Nanobody designs against a LAGLIDADG domain protein

The target was a homing endonuclease LAGLIDADG domain-containing protein from unclassified Caudoviricetes, possibly a single domain of it.

Target sequence: MERVIKTVSFFLKCQGAKDFSINQRNNILYVSCSDKKDAIRELYDFIRFDYNPYHKNVLIPTLKNDFLLSIEVKQ

Starting nanobody, numbered sequentially like the target: EVQLVESGGGLVRAGGSLRLSCAASLRILSYRSLIAGWFRQDPGKEREFVAAIFNRNGRKSYPDSVKGRFTISKDNARNAVYLQMNNLKPEDTAVYYCAVLVGDPSDPDFDVYWGQGTQVTVSS

Structure prediction before any mutation:
Amino acid sequence: MERVIKTVSFFLKCQGAKDFSINQRNNILYVSCSDKKDAIRELYDFIRFDYNPYHKNVLIPTLKNDFLLSIEVKQ
Amino acid sequence: EVQLVESGGGLVRAGGSLRLSCAASLRILSYRSLIAGWFRQDPGKEREFVAAIFNRNGRKSYPDSVKGRFTISKDNARNAVYLQMNNLKPEDTAVYYCAVLVGDPSDPDFDVYWGQGTQVTVSS
Repeated sequence: MERVIKTVSFFLKCQGAKDFSINQRNNILYVSCSDKKDAIRELYDFIRFDYNPYHKNVLIPTLKNDFLLSIEVKQ
Repeated sequence: EVQLVESGGGLVRAGGSLRLSCAASLRILSYRSLIAGWFRQDPGKEREFVAAIFNRNGRKSYPDSVKGRFTISKDNARNAVYLQMNNLKPEDTAVYYCAVLVGDPSDPDFDVYWGQGTQVTVSS
């Protein structure tokens, strides 16, 4: 979990986002970002198209809205 | 063990150029890196995003403060990432760090790795 949180934080920083939060509830991360347009959508696409297809599918992202994403971390 | 080493920093006059290099001890920058980037930091402040390159599509990202002046690039054959810095300004003075996201959670080396930094000083 800790390394997944670092990964999400690093991705958002590399989009230029400065004000975001990552909150863990059990095996689910809730990621919010409002200061960089499209950052949440870009993270959703990154997990689905850049990360998961070329590595094992261990992250399941769900868009809640334009500013909020949940990520279930599978065993 | 993954180690990142920056080089190419130094003292330059305003308007000048520098090219920073980031080399890895393993071939992680060419095949297993998902994102490579550069950050910079003044003493007592938080690290500031400077540039990133995304592996799959080669997309590059920059903040407005450096856009058009800085270029990130990646050389898979040399296992290295570069930052070309042109038209340097005194406000670009900082310690510059490279950072790399390696792999996915199933990769034994999965993590974000940081270099130790290289000083860039731009005099007016």

All structures and outcomes here were computed by prediction, not measured in an assay.

1. The first candidate, p.Ser61Gly in CDR2, ranked level with the starting design. Ser61 had donated or shared a hydrogen bond with the backbone of target Cys14, whereas glycine made no lasting contact. That bond therefore appeared dispensable, and the starting design remained the running best.

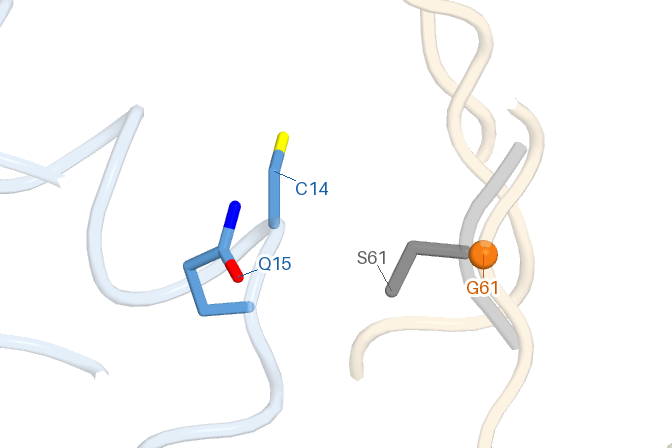
Close-up of p.Ser61Gly with target Cys14 and Gln15, showing the old side chain in gray, the new in orange and target residues in blue. Here and below, any dashes link polar atoms that lie close in one sampled model; the discussion ignores those that don't recur across predictions.

2. Combining p.Ala52Tyr, p.Ala99Phe, p.Asp104Asn and p.Asp111Lys was predicted to weaken binding greatly, and no reliable complex emerged. Ala52 (CDR2) and Ala99 (CDR3) had rested against target Cys14 and Phe10, respectively. In CDR3, Asp104 had touched target Tyr51 and His55, and Asp111 had formed a salt bridge with target Lys6. Crowding by the new rings and charge repulsion were both plausible, but no single change could be blamed.

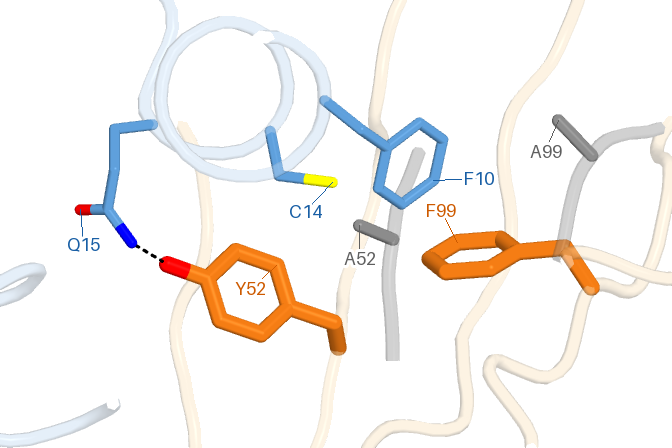
Close-up of p.Ala52Tyr and p.Ala99Phe with target Phe10, Cys14 and Gln15.

3. With p.Ile35Leu, p.Phe54Asp, p.Asp104Ser and p.Val112Gly, the candidate ranked far lower, and its placement on the target was uncertain. Ile35 (CDR1), Phe54 (CDR2) and Val112 (CDR3) had together covered much of the hydrophobic patch formed by target Phe10, Phe11, Cys14 and Phe46. Losing nonpolar surface there may have been costly, although the individual effects could not be separated.

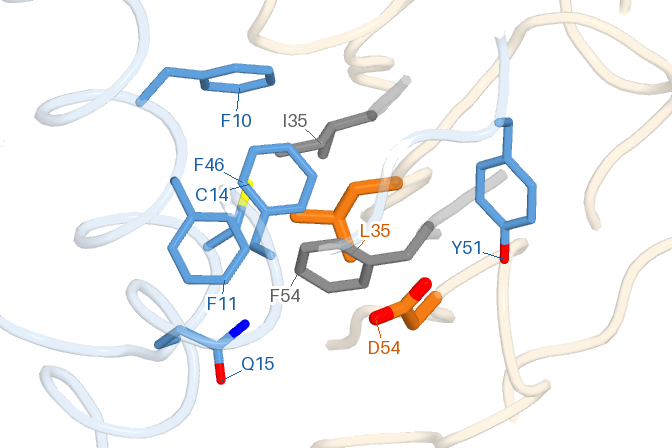
Close-up of p.Ile35Leu and p.Phe54Asp with target Phe10, Phe11, Cys14, Gln15, Phe46 and Tyr51.

4. The CDR1 change p.Leu34Gly left predicted affinity about the same. Leucine's contacts with target Phe46 and Tyr51 disappeared, but the neighboring binder residue Ser33 came to lie against target Phe46 and Asp50, perhaps compensating. The change was not kept.

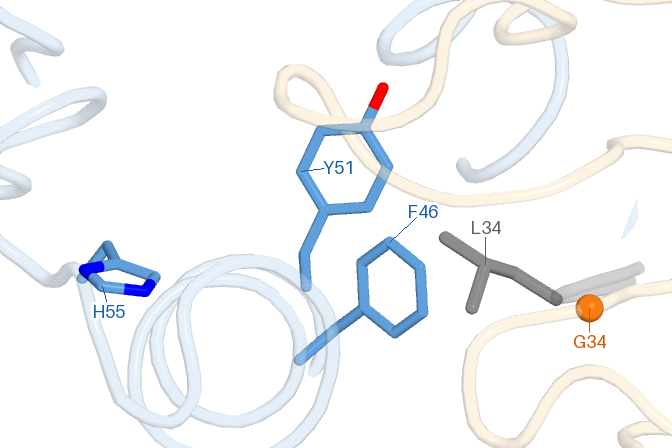
Close-up of p.Leu34Gly with target Phe46, Tyr51 and His55.

5. Predicted affinity fell with p.Ile35Tyr in CDR1. Tyrosine met the same target residues as isoleucine (Phe10, Phe11, Cys14 and Phe46), while binder Val112 lost touch with target Lys6. These contacts explained little, though a large ring with a polar hydroxyl may have fitted this hydrophobic site less comfortably.

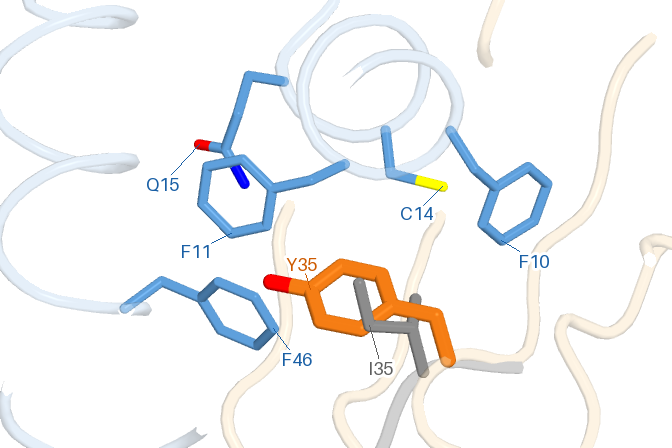
Close-up of p.Ile35Tyr with target Phe10, Phe11, Cys14, Gln15 and Phe46.

6. The candidate carrying p.Ala52Pro ranked worse. Alanine had sat against target Cys14, which proline only grazed. Binder Arg56 also lost its packing against target Asp50, and binder Ser61 its hydrogen bond. Proline restricts the backbone and lacks an amide hydrogen, so it may have distorted the base of CDR2.

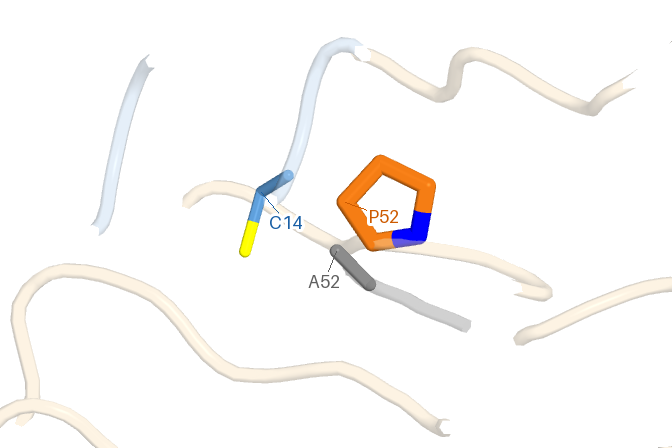
Close-up of p.Ala52Pro with target Cys14.

7. In CDR3, p.Val112Ile made no appreciable difference to the ranking. Both branched side chains lay against target Lys6 and Phe10, so the extra carbon seemed to be tolerated without finding a new partner. The starting design was still the running best.

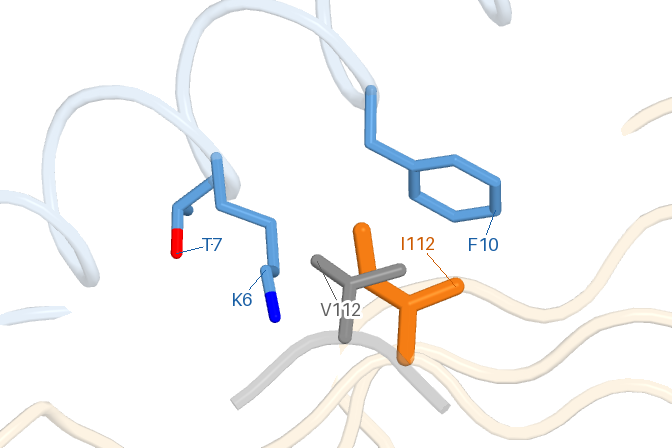
Close-up of p.Val112Ile with target Lys6, Thr7 and Phe10.

8. The CDR2 change p.Phe54Arg was predicted to strengthen binding. Phenylalanine had contacted target Phe11 and Cys14. Arginine instead formed salt bridges with Glu42, Asp45 and Asp50 on a target helix and lay against target Phe46. Binder Arg56 also gained a bridge to target Asp45. A long, positive side chain apparently suited this acidic patch well enough to outweigh the losses, which included the contact of binder Ile35 with target Phe46. This candidate became the running best.

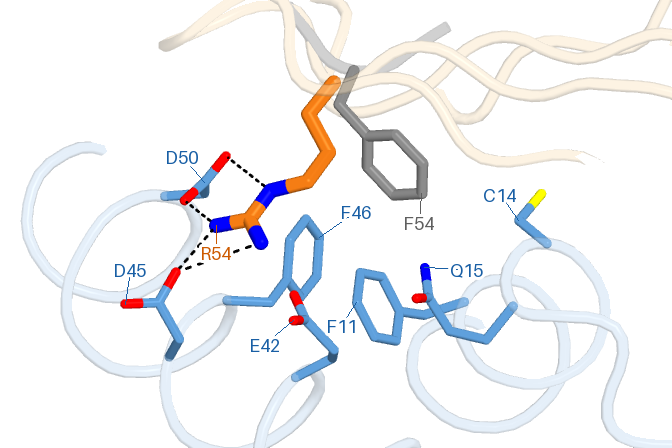
Close-up of p.Phe54Arg with target Phe11, Cys14, Gln15, Glu42, Asp45, Phe46 and Asp50.

9. Adding p.Ser33Ile in CDR1 left the ranking essentially unchanged. Neither side chain engaged the target consistently. Elsewhere, binder Arg32 and Pro105 reached target Tyr54 and binder Leu101 reached target Phe46, while binder Arg56 and Asp104 lost hydrogen bonds. The exchange brought no evident benefit, and Ser33 stayed.

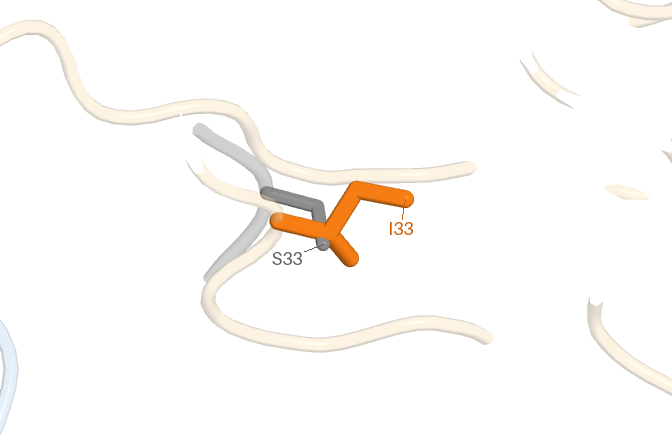
Close-up of p.Ser33Ile, with no target residue near enough to be drawn.

10. Predicted affinity rose with p.Gly103Met in CDR3. Glycine had only brushed target Tyr54 and His55, whereas methionine settled against Tyr54, probably because its flexible, nonpolar side chain could cover the ring. In CDR1, Leu34 gained contact with target Asp50 and Ile35 regained target Phe46. The hydrogen bonds lost in candidate 9 were lost here too, suggesting that they were not essential. The running best now carried Arg54 and Met103.

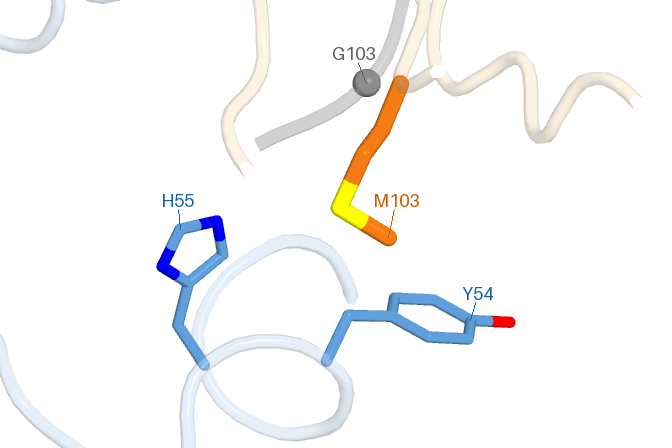
Close-up of p.Gly103Met with target Tyr54 and His55.

11. A candidate with p.Arg32Gly, p.Arg54Lys, p.Met103Leu and p.Pro105Ser ranked lower. The binder shifted on the target, and its Leu34 and Ile35 both left target Phe46. Lys54 kept the salt bridge to target Glu42 and hydrogen-bonded to Gln15, but missed Asp45 and Asp50. Gly32 retained little of arginine's contact with target Tyr54. Leu103 touched more of the target than methionine had, and position 105 made no persistent contact before or after. Poorer pairing with the acidic patch may have contributed, but no change was isolated.

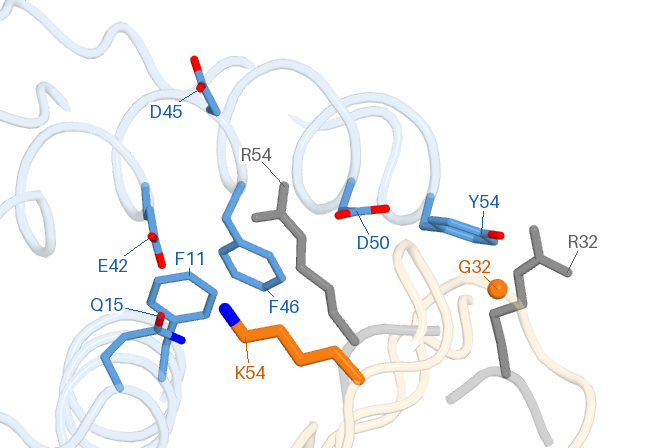
Close-up of p.Arg54Lys and p.Arg32Gly with target Phe11, Gln15, Glu42, Asp45, Phe46, Asp50 and Tyr54.

12. With p.Leu101Ile in CDR3, predicted affinity fell sharply. Leucine had spanned target Thr7, Phe10 and Phe46, and isoleucine no longer reached Phe46. Other contacts went too: binder Asp109 with target Arg3, binder Phe110 with target Tyr51, and binder Arg32 with target Tyr54. Moving the branch closer to the backbone may have both spoiled the local fit and disturbed the loop. Leu101 was retained.

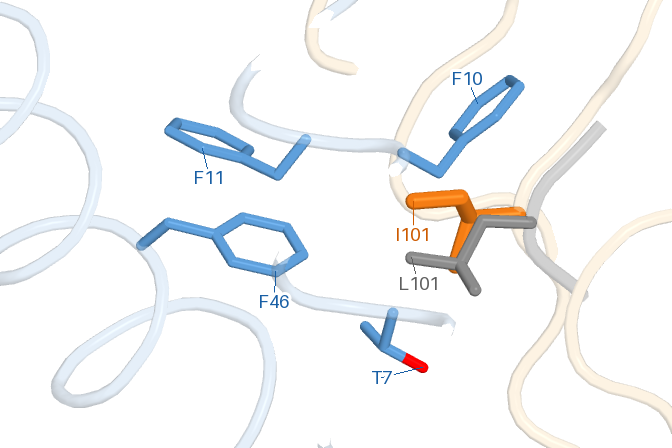
Close-up of p.Leu101Ile with target Thr7, Phe10, Phe11 and Phe46.

13. The CDR3 change p.Asp111Ser was predicted to weaken binding. Aspartate had formed a salt bridge with target Lys6, while the shorter, neutral serine found no regular partner. A negative charge thus seemed useful beside this basic stretch of helix, consistent with candidate 2, in which lysine at this position was among the changes.

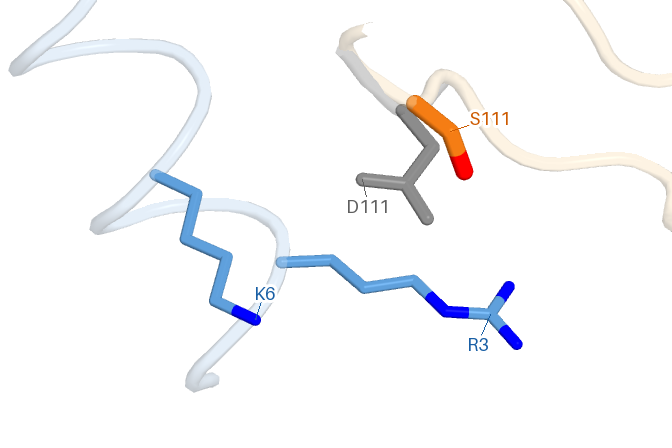
Close-up of p.Asp111Ser with target Arg3 and Lys6.

14. Introducing p.Arg56Phe in CDR2 made the candidate rank far worse. Arginine had bridged to target Asp45 and Asp50 and lain against target Phe49, whereas phenylalanine met only target Tyr54. Binder Arg54 also lost its bridge to target Asp45. The arginines appeared to hold the acidic patch together, and an aromatic contact was evidently a poor substitute.

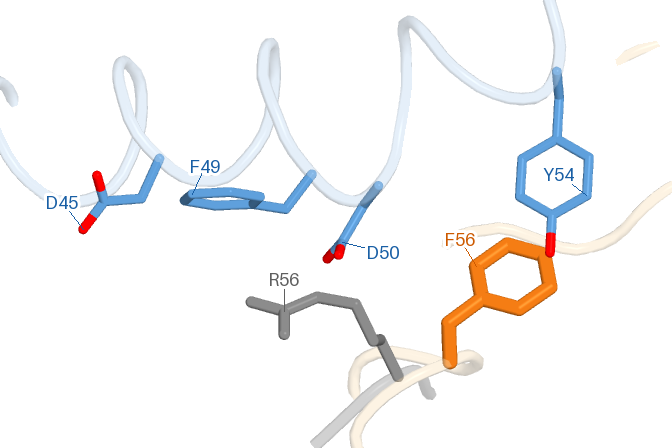
Close-up of p.Arg56Phe with target Asp45, Phe49, Asp50 and Tyr54.

15. Together, p.Ser33Ile, p.Ile35Val, p.Pro108Gly and p.Phe110Met ranked higher. In CDR1, Ile33 stayed clear of the target, and Val35 kept target Phe11 and Phe46 while giving up Phe10 and Cys14. In CDR3, Pro108 had scarcely reached target His55, but the Gly108 backbone hydrogen-bonded to target Tyr51 and His55. Met110 kept target Tyr51 and exchanged Tyr54 and His55 for Thr7. Binder Met103 extended to target Tyr51 and His55, and the backbone of binder Pro105 also bonded to that histidine. A more pliable CDR3 may have seated better, but the gain could be credited only to the set, which was carried forward as the running best.

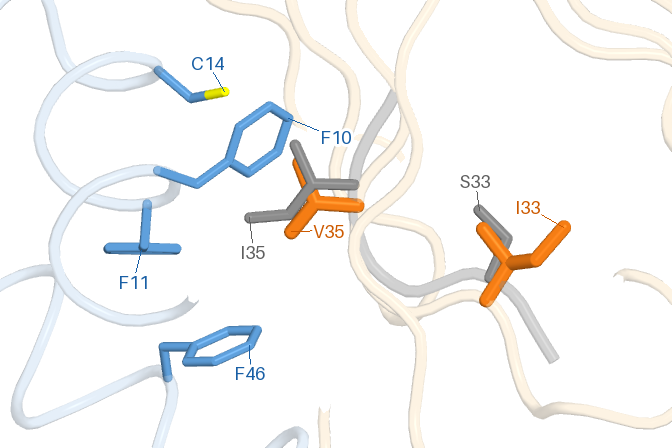
Close-up of p.Ile35Val and p.Ser33Ile with target Phe10, Phe11, Cys14 and Phe46.

16. The CDR2 change p.Arg54Asn was predicted to weaken binding substantially. Arginine's salt bridges to target Glu42, Asp45 and Asp50 and its contact with Phe46 gave way to a glancing contact with target Phe11. Binder Val35 also lost target Phe46, and binder Met103 and Pro105 lost target His55. Asparagine presumably lacked both the reach and the charge that had served here, and the change was dropped.

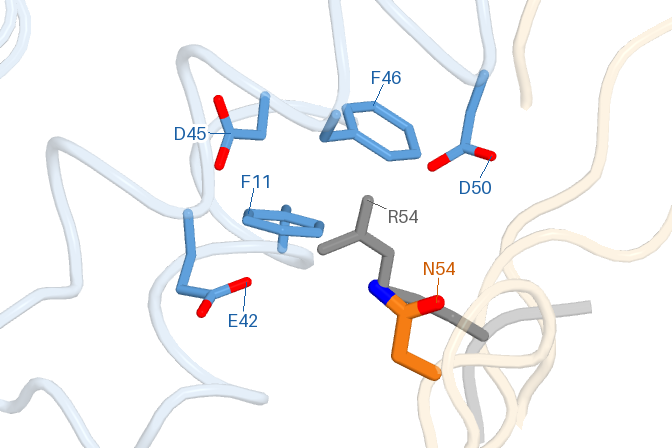
Close-up of p.Arg54Asn with target Phe11, Glu42, Asp45, Phe46 and Asp50.

The best design overall was candidate 15, which ranked far higher than the start and had a confidently predicted interface. It carried p.Ser33Ile, p.Ile35Val, p.Phe54Arg, p.Gly103Met, p.Pro108Gly and p.Phe110Met.

Final sequence: EVQLVESGGGLVRAGGSLRLSCAASLRILSYRILVAGWFRQDPGKEREFVAAIRNRNGRKSYPDSVKGRFTISKDNARNAVYLQMNNLKPEDTAVYYCAVLVMDPSDGDMDVYWGQGTQVTVSS

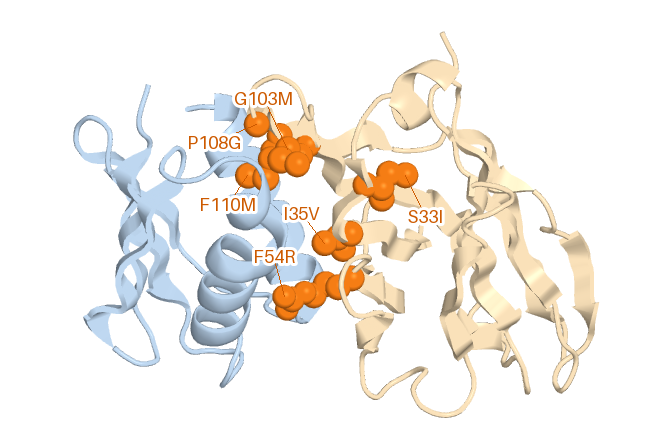
The whole final complex, with the target in pale blue, the binder in pale orange and side chains differing from the start as orange spheres.

The predictions favored a hydrophobic center flanked by matched charges. The target's helical surface of Thr7, Phe10, Phe11, Cys14 and Phe46 was best met by leucine at binder position 101, a compact aliphatic residue at 35, alanine at 52 and valine or isoleucine at 112. The binder's framework residues Phe39, Phe49 and Trp114 added aromatic cover, though they were never varied.

The acidic patch of target Glu42, Asp45 and Asp50 favored arginine at binder positions 54 and 56, with binder Arg59 also pairing with Glu42. The basic target residues Arg3 and Lys6 favored aspartate at binder position 111, supported by binder Asp109. Around target Tyr51, Tyr54 and His55, the models preferred methionine to glycine at binder position 103, while binder Gly108 and Met110 had support only as part of a set.

The predictions argued against removing the binder's charges at 54, 56 or 111, and against tyrosine at 35, proline at 52 or even the seemingly conservative isoleucine at 101. Binder positions 33, 34 and 61 tolerated the single changes tried but gained nothing from them.